A lysine near the end of the last helix stood out in the binding site of this target, a DUF86 domain-containing protein from Bacillota. It offered the starting nanobody both a charged tip to pair with and a hydrocarbon stem to lie against. All structures and effects described here were computational, with each outcome decided by prediction rather than by assay.

Target sequence: MVDIEVIRHRLALLSEYIADLEAEKEIGLKDFLADKRLRRYVERTLHLAVESCIDIASHIISDEGLREPRDNKDIFAVLGEAGYLPEELAKKLMKMAQFRNIIVHDYARLDAEIIWGILKRDHGDLKHFMLTIKKLLGIS

Starting nanobody: DVQLQESGGGLVQAGGSLRLSCAASGSIDSLFAMGWWRQAPGKEREFVARILSTGKTRLADSVKGRFTISIDSAENTLALQMNRLKPEDTAVYYCFALSYDDYWGQGTQVTVSS

Structure prediction before any mutation:
């Protein structure tokens, strides 16, 4: 049985991280490249948002007794198989989990243009995950 | 693109029953979940029930034992059987369906009188 209060708390954190990213998404690439503090902030916030999605997915998998994921990206495939995510969204989130692993391991070598691209175009998949989970678990 | 059409709402005495229906049409092959939320006047929208394409269901605690959610796969029609209705069940009931996009019906009024 999914513990709704644990999930609700984690969704609230994810919502905050998503809002933080959205507040910064209008920055142009030139300004982004020139602002090291902002780049570190966005990178860290993105990392926390992806971690929150992984954590929420892991909690659902455990509480529902779903298939054991092989790695962090497989977590989203497990949710897709169980009908908690559409296949297309699960694939996009698997890519985000793979990208998060690169951020964690190669953080000193990150291409700032890639981080900016994710900020501009791809964090919406994290919001989509949040809204989908809320609807399926009945969380406002 | 998916269109949802609710039906079956109306006025009923407390203790009575209603059956809501939601017909789904359009690009329905990608749907993985359907369900119901409701909104009473002056209140936030509240989860009622949903069914996954795997057949697994979830109902809100406030309706467990009284409501049953089902889907007729041949007709792509979602149903909510509501038994032992209470005045607290009075609300607009919205059908929803999930694929990559979210789809919502226009809502159907359910009024439960004392």
């Amino acid at each position: 049985m999914v513990d709704i209060e644990v999930i609700r708390h984690r969704l609230a954190l994810l919502s905050e991280y998503i809002a933080d990213l959205e507040a910064e998404k209008e920055i142009g690439l030139k300004d982004f490249l020139a602002d090291k503090r902002l780049r570190r902030y966005v990178e860290r916030t993105l990392h926390l948002a992806v971690e929150s999605c992984i954590d929420i997915a892991s909690h659902i998998i455990s509480d529902e007794g779903l298939r054991e994921p092989r790695d962090n990206k497989d977590i989203f495939a497990v949710l897709g198989e169980a009908g908690y995510l559409p296949e297309e969204l699960a694939k996009k989130l698997m890519k985000m989990a793979q990208f998060r692993n690169i951020i964690v391991h190669d953080y000193a070598r990150l291409d700032a243009e890639i981080i900016w691209g994710i900020l501009k175009r791809d964090h919406g998949d994290l919001k989509h995950f949040m809204l989908t989970i809320k609807k399926l678990l009945g969380i406002s | 693109d998916v269109q949802l059409q609710e039906s079956g709402g109306g006025l009923v005495q407390a203790g009575g029953s209603l059956r809501l229906s939601c017909a789904a049409s359009g690009s329905i092959d990608s749907l993985f979940a359907m369900g119901w939320w409701r909104q009473a006047p002056g209140k936030e929208r509240e989860f009622v029930a949903r069914i996954l394409s795997t057949g697994k269901t979830r109902l809100a605690d406030s309706v467990k034992g009284r409501f049953t959610i089902s889907i007729d796969s041949a007709e792509n029609t979602l149903a909510l059987q509501m038994n032992r209705l209470k005045p607290e069940d009075t609300a607009v009931y919205y059908c929803f369906a999930l694929s990559y996009d979210d789809y919502w019906g226009q809502g159907t009024q359910v009024t439960v009188s004392s």

That lysine, target Lys135, met binder Leu98, Asp102 and Trp104. Binder Phe32 covered the target loop from Gly83 to Pro86, while binder Arg50 and Arg58 hydrogen-bonded to the backbone at the helix end. Each variant was made from the best design so far, called the parent, and only improvements were carried forward.

## Variant 1: positions 50 and 99

Arg50Tyr and Ser99Trp, placed in the parent, shifted predicted binding unfavorably. In CDR2, Arg50 had lain against target Leu136 and hydrogen-bonded to its backbone; in CDR3, Ser99 had only grazed target Pro86 and His128. The variant could not be placed reliably, so either the loss of arginine or the added bulk may have been responsible.

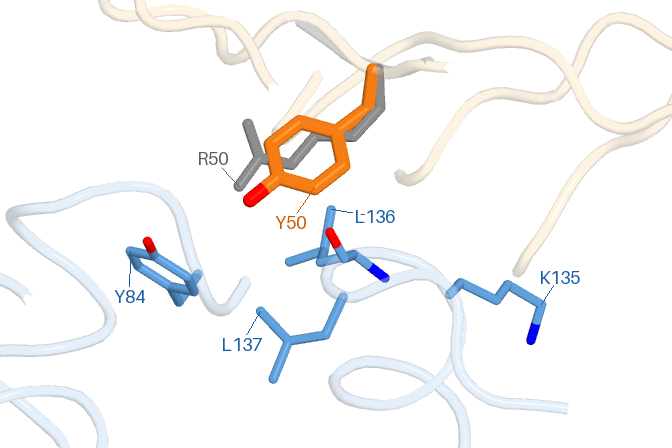
Arg50Tyr laid onto the parent's pose, with the old side chain gray, the new one orange, and target Tyr84, Lys135, Leu136 and Leu137 blue. The close-ups each come from a single predicted structure, whose polar contacts are dashed; a bond that most other predictions lack is treated as absent in the text.

## Variant 2: positions 33 and 57

For Ala33Leu with Thr57Ile, the computed call was far better, and both were kept. In CDR1, Ala33 had scarcely reached target Leu136, whereas the longer leucine rested on target Lys135. Binder position 57 made no lasting contact in either form.

Binder Trp37, Phe96 and Leu98 gained contacts with target Ser140, Lys135 and Leu131, respectively, while the losses included a salt bridge from binder Lys56 to target Glu64. Fuller nonpolar packing around the lysine was a plausible cause, although neither edit was tested alone.

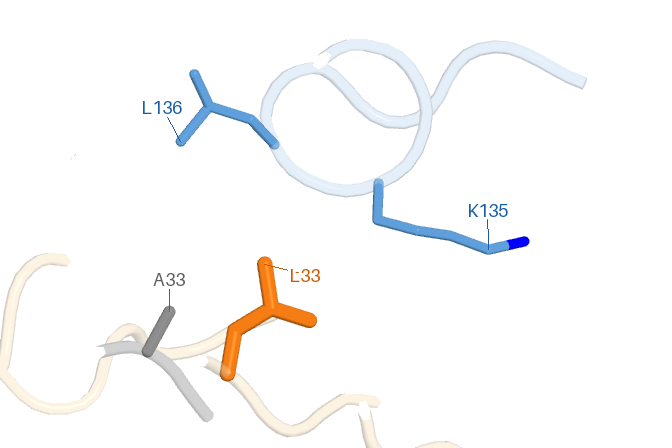
Ala33Leu beside target Lys135 and Leu136.

## Variant 3: position 99

Ser99Lys was assessed next, and the verdict was a predicted gain, making this the parent. Both residues formed a backbone hydrogen bond with target His128, so the contacts did not explain the improvement.

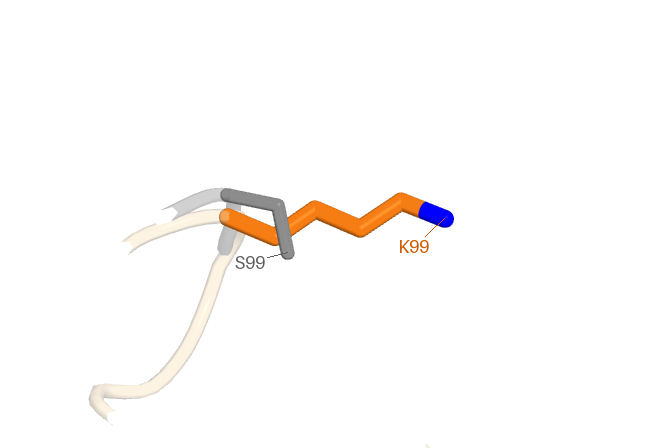
Ser99Lys, with no target residue near enough to draw.

## Variant 4: positions 29 and 53

In the presence of Asp29Ser and Ser53Lys, modelled binding appeared enhanced, and both were retained. Neither position touched the target steadily, before or after. Binder Lys56 settled against target Tyr84, and binder Arg45 lost a backbone hydrogen bond with target Ser140. The benefit may have been indirect, arising from loop shape or a more positive charge.

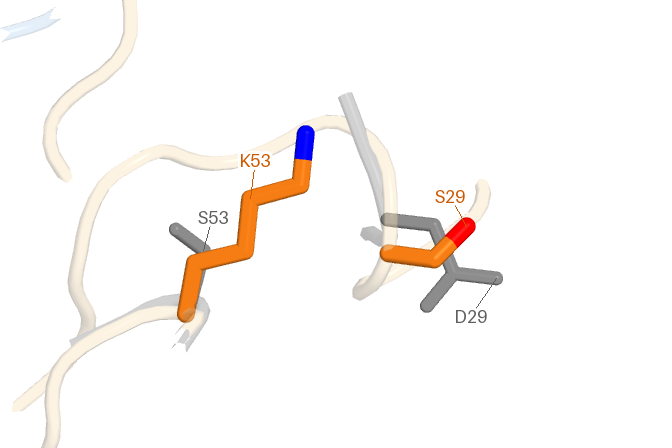
Asp29Ser and Ser53Lys, with no target residue within drawing range.

## Variant 5: position 50

Once the binder acquired Arg50Val, the complex was expected to be far less stable. Valine only brushed target Lys135 and Leu136, giving up arginine's packing and hydrogen bond with the latter. This single edit suggested that the position needed a long hydrogen-bond donor, a natural partner for the free carbonyls at a helix end.

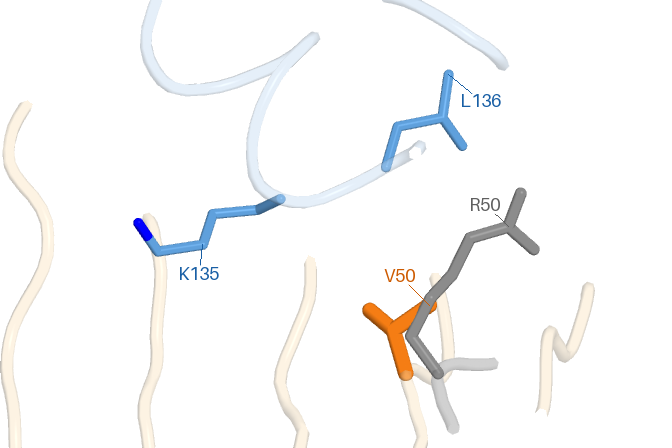
Arg50Val beside target Lys135 and Leu136.

## Variant 6: positions 52 and 101

The Leu52Pro and Asp101Thr variant performed far worse than the parent in the prediction. Binder Leu52 had bridged target Tyr84 and Leu136, while binder Asp101 had hardly met target Leu131. No dependable binding arrangement emerged. Proline may have removed that hydrophobic bridge or distorted CDR2, but its effect was not isolated.

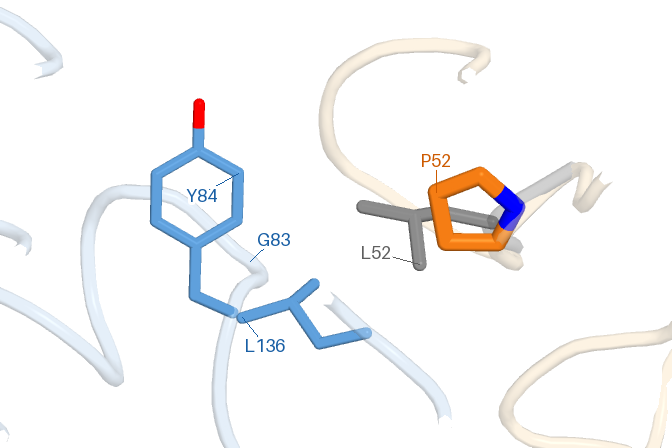
Leu52Pro overlaid on the parent's pose, near target Gly83, Tyr84 and Leu136.

## Variant 7: positions 98, 99 and 102

Together, Leu98Ile, Lys99Asp and Asp102Phe shifted predicted binding favorably, and all three CDR3 edits entered the parent. Asp102 had touched target Leu131 and formed a salt bridge with target Lys135; phenylalanine instead spread over target His128, Leu131 and Thr132. Ile98 held on to target Lys135 but not Leu131 or Thr132, and binder position 99 stayed peripheral.

Elsewhere, binder Tyr100 gained packing against target Glu88 and Leu89, binder Arg45 recovered its bond, and binder Phe32 and Leu33 shed some contacts. Covering the helix face with a ring may have outweighed the lost ion pair, though the gain belonged to the set.

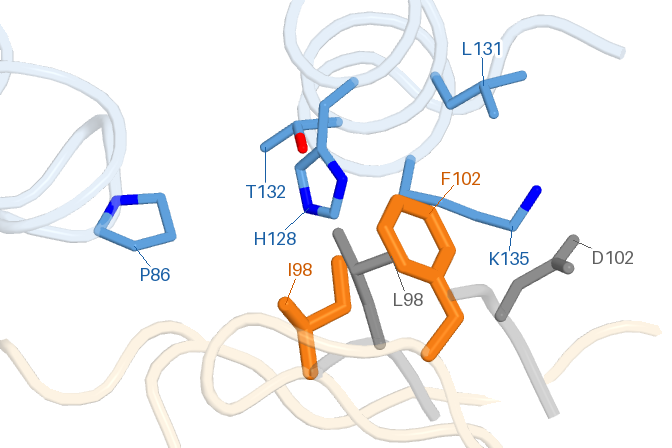
Asp102Phe and Leu98Ile among target Pro86, His128, Leu131, Thr132 and Lys135.

## Variant 8: position 32

For Phe32Val, the computed call was far worse. The ring had spanned target Tyr84, Leu85 and Pro86, but valine reached only the last two. Binder Tyr100 also switched its hydrogen bond from target Lys92 to Asp125. A short, branched side chain apparently could not cover this loop, despite being hydrophobic.

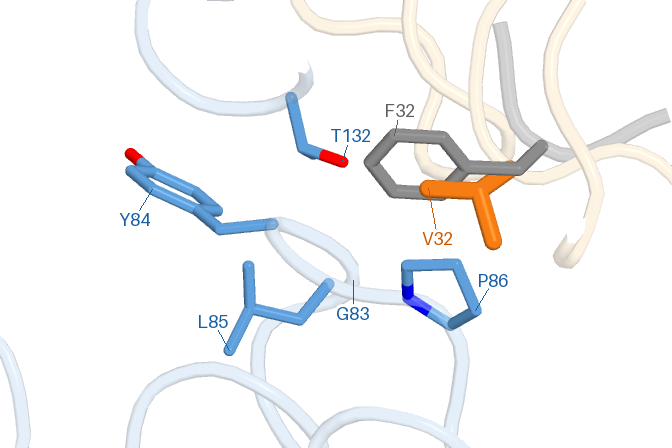
Phe32Val beside target Gly83 through Pro86 and Thr132.

## Variant 9: positions 32, 56 and 101

Phe32Met, Lys56Met and Asp101Asn were assessed together, and the verdict was a predicted loss. Met32 preserved the loop contacts and added target Gly83. Met56 still leaned on target Tyr84 but lacked lysine's hydrogen bond to it, and Asn101 lost a faint contact with target His128. The missing bond or the missing aromatic ring could have accounted for the decline.

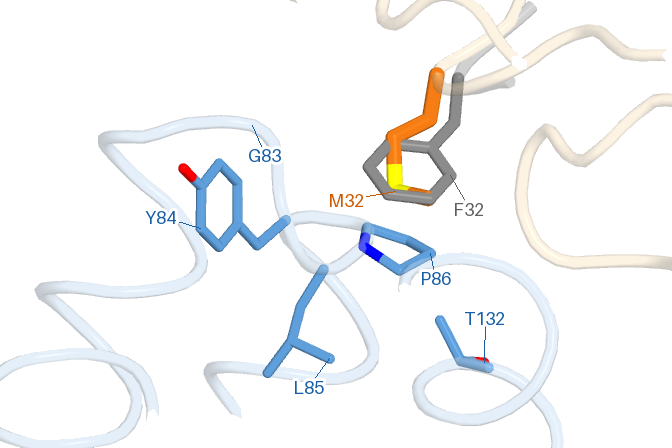
Phe32Met near target Gly83 through Pro86 and Thr132.

## Variant 10: positions 58 and 100

With Arg58Tyr and Tyr100Asn present, modelled binding appeared greatly diminished. Arg58 had contacted target Leu137 and bonded to its backbone. Tyr100 had nestled against target Glu88, Leu89 and His128, with a hydrogen bond to Lys92 and a backbone one to His128. Two anchors were probably weakened at once, although the new geometry was too uncertain to read.

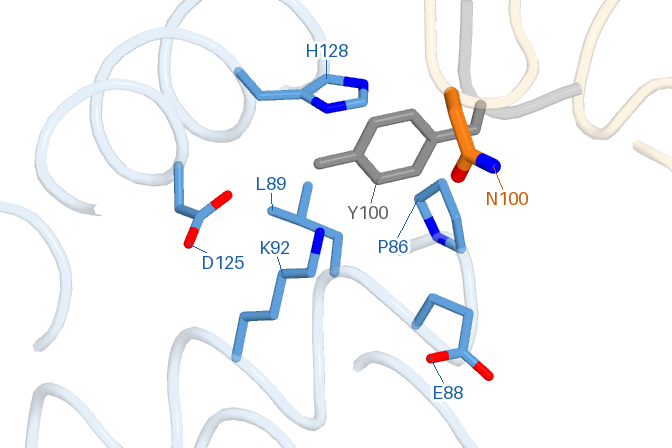
Tyr100Asn among target Pro86, Glu88, Leu89, Lys92, Asp125 and His128.

## Variant 11: positions 32, 56 and 96

Given Phe32Glu, Lys56Tyr and Phe96Ile, the complex was expected to be much less stable. The old residues had engaged the target's loop, its Tyr84 and its Lys135, respectively, and their replacements could not be located with confidence. Setting a carboxylate against the largely nonpolar loop was one likely cost.

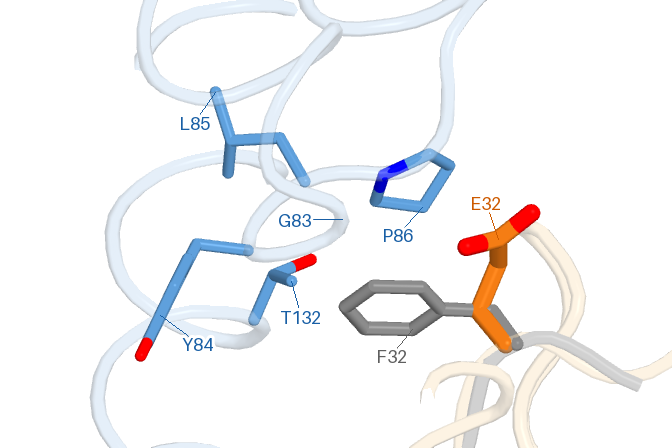
Phe32Glu superimposed on the parent's pose, beside target Gly83 through Pro86 and Thr132.

## Variant 12: positions 99 and 102

The Asp99Asn and Phe102Leu variant was predicted to perform far below the parent. Asp99 had merely skimmed target Pro86, whereas Phe102 had covered target His128, Leu131 and Thr132. Leucine may have been a poor substitute for the flat ring, but no trustworthy structure was available to confirm this.

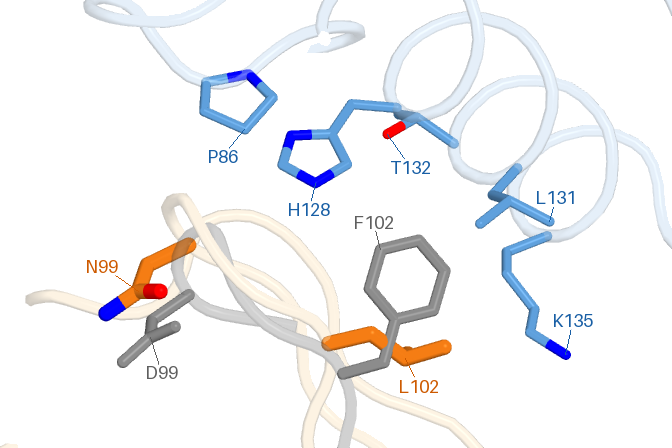
Phe102Leu and Asp99Asn with target Pro86, His128, Leu131, Thr132 and Lys135.

## Variant 13: positions 32, 33 and 96

Introducing Phe32Gly, Leu33Val and Phe96Leu shifted predicted binding sharply for the worse. Glycine deleted the ring that had covered the target loop, and the other edits shrank side chains on or near target Lys135. The binder found no convincing placement, perhaps because too much packing surface had gone.

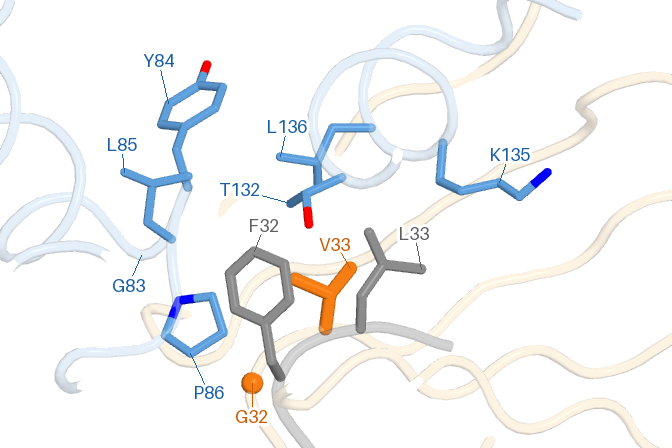
Phe32Gly and Leu33Val with target Gly83 through Pro86, Thr132, Lys135 and Leu136.

## Variant 14: positions 52 and 58

For Leu52Gly with Arg58Gln, the computed call was much worse. Glycine had no side chain to span target Tyr84 and Leu136, and glutamine may have been too short to reach the backbone of target Leu137. Both explanations remained inferences, since the modelled complex was unreliable.

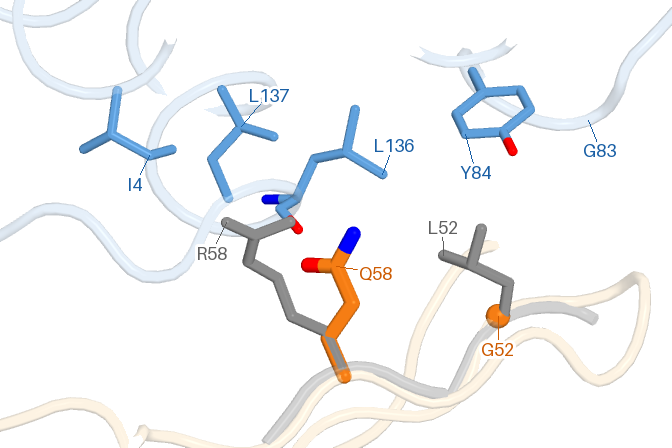
Arg58Gln and Leu52Gly laid onto the parent's pose, near target Ile4, Gly83, Tyr84, Leu136 and Leu137.

## Variant 15: positions 32 and 54

The verdict on Phe32Thr with Thr54Tyr was a large predicted loss. Like valine, Thr32 retained target Leu85 and Pro86 but missed Tyr84. Tyr54 firmed up a marginal contact with target Ala82 and Gly83, and binder Leu33 gained packing. Binder Lys56 left target Tyr84 for Glu64, and binder Tyr100 lost its backbone bond. The new contacts seemingly could not repay those surrendered.

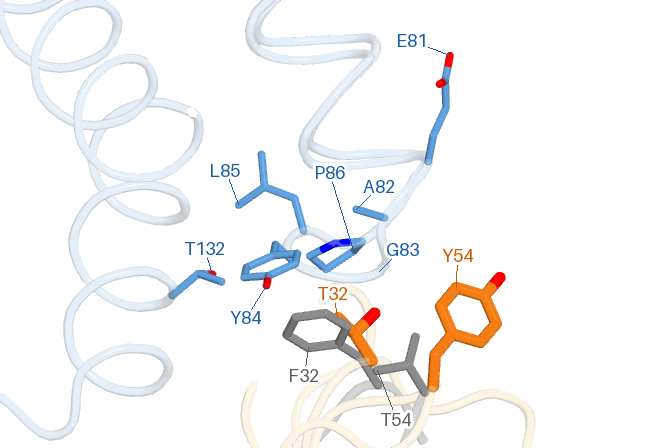
Phe32Thr and Thr54Tyr along target Glu81 through Pro86 and Thr132.

## Variant 16: positions 30, 33 and 102

In the presence of Ser30Lys, Leu33Ala and Phe102Glu, modelled binding appeared severely reduced. Ser30 had made no persistent contact, and Leu33 only light ones with target Lys135 and Leu136. The variant's orientation was unresolved, but removing the ring from the target helix and undoing the earlier edit at binder position 33 were both plausible causes.

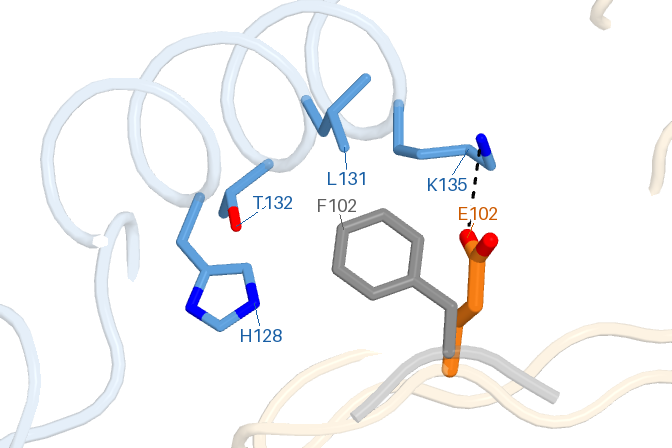
Phe102Glu beside target His128, Leu131, Thr132 and Lys135.

## Variant 17: positions 29 and 102

With Ser29Asp and Phe102Glu in the binder, the complex was expected to be far less stable. Binder position 29 stayed off the interface, and Glu102 only grazed target Leu131 and Lys135, without restoring the salt bridge aspartate had once made. Binder Tyr100 let go of target Glu88 and Lys92 and bonded to Asp125. Lost aromatic packing was the likelier cause, although Ser29Asp also reversed part of an earlier gain.

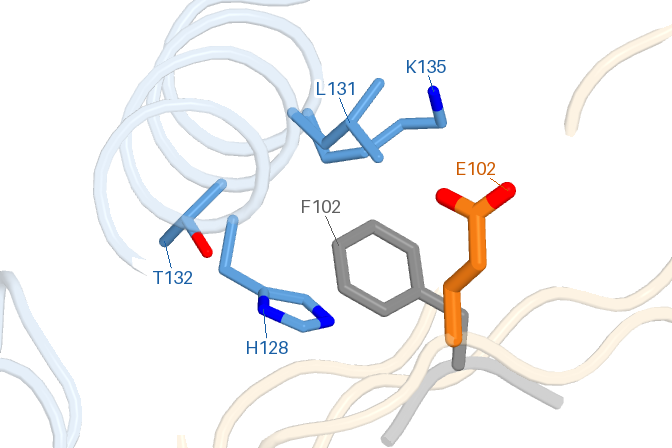
Phe102Glu with target His128, Leu131, Thr132 and Lys135.

## What the predictions favored

Variant 7 was the best design overall, with predicted binding far better than that of the start. It carried Asp29Ser, Ala33Leu, Ser53Lys, Thr57Ile, Leu98Ile, Ser99Asp and Asp102Phe, and its interface was modelled with confidence.

Final nanobody: DVQLQESGGGLVQAGGSLRLSCAASGSISSLFLMGWWRQAPGKEREFVARILKTGKIRLADSVKGRFTISIDSAENTLALQMNRLKPEDTAVYYCFAIDYDFYWGQGTQVTVSS

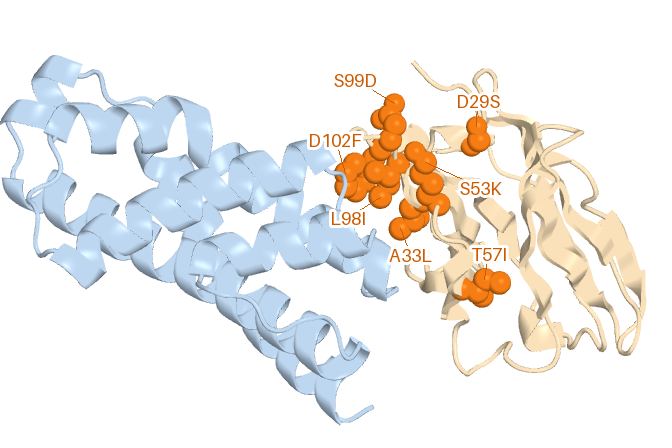
The final complex, with the target pale blue, the binder pale orange and side chains that differ from the start as orange spheres.

The predictions favored aromatic cover over the target's loop and helices: binder Phe32 on target Tyr84 through Pro86, binder Phe102 on target His128, Leu131 and Thr132, and binder Tyr100 reaching target Lys92 with a hydrogen bond. Target Lys135 was best served by nonpolar neighbors, namely binder Trp37, Phe96, Ile98 and Trp104, with Leu33 nearby; a salt bridge to it was dispensable. In CDR2, the preferred arrangement had Arg50 and Arg58 bonding to the backbone at the target's helix end, with hydrophobic Leu52 and hydrogen-bonding Lys56 against target Tyr84.

The clearest changes to avoid, each isolated by a single edit, were the shortening of binder Phe32 or Arg50 to valine. Combined edits also argued against glutamate at binder positions 32 or 102, glycine or proline at 52, and replacing Arg58 or Tyr100.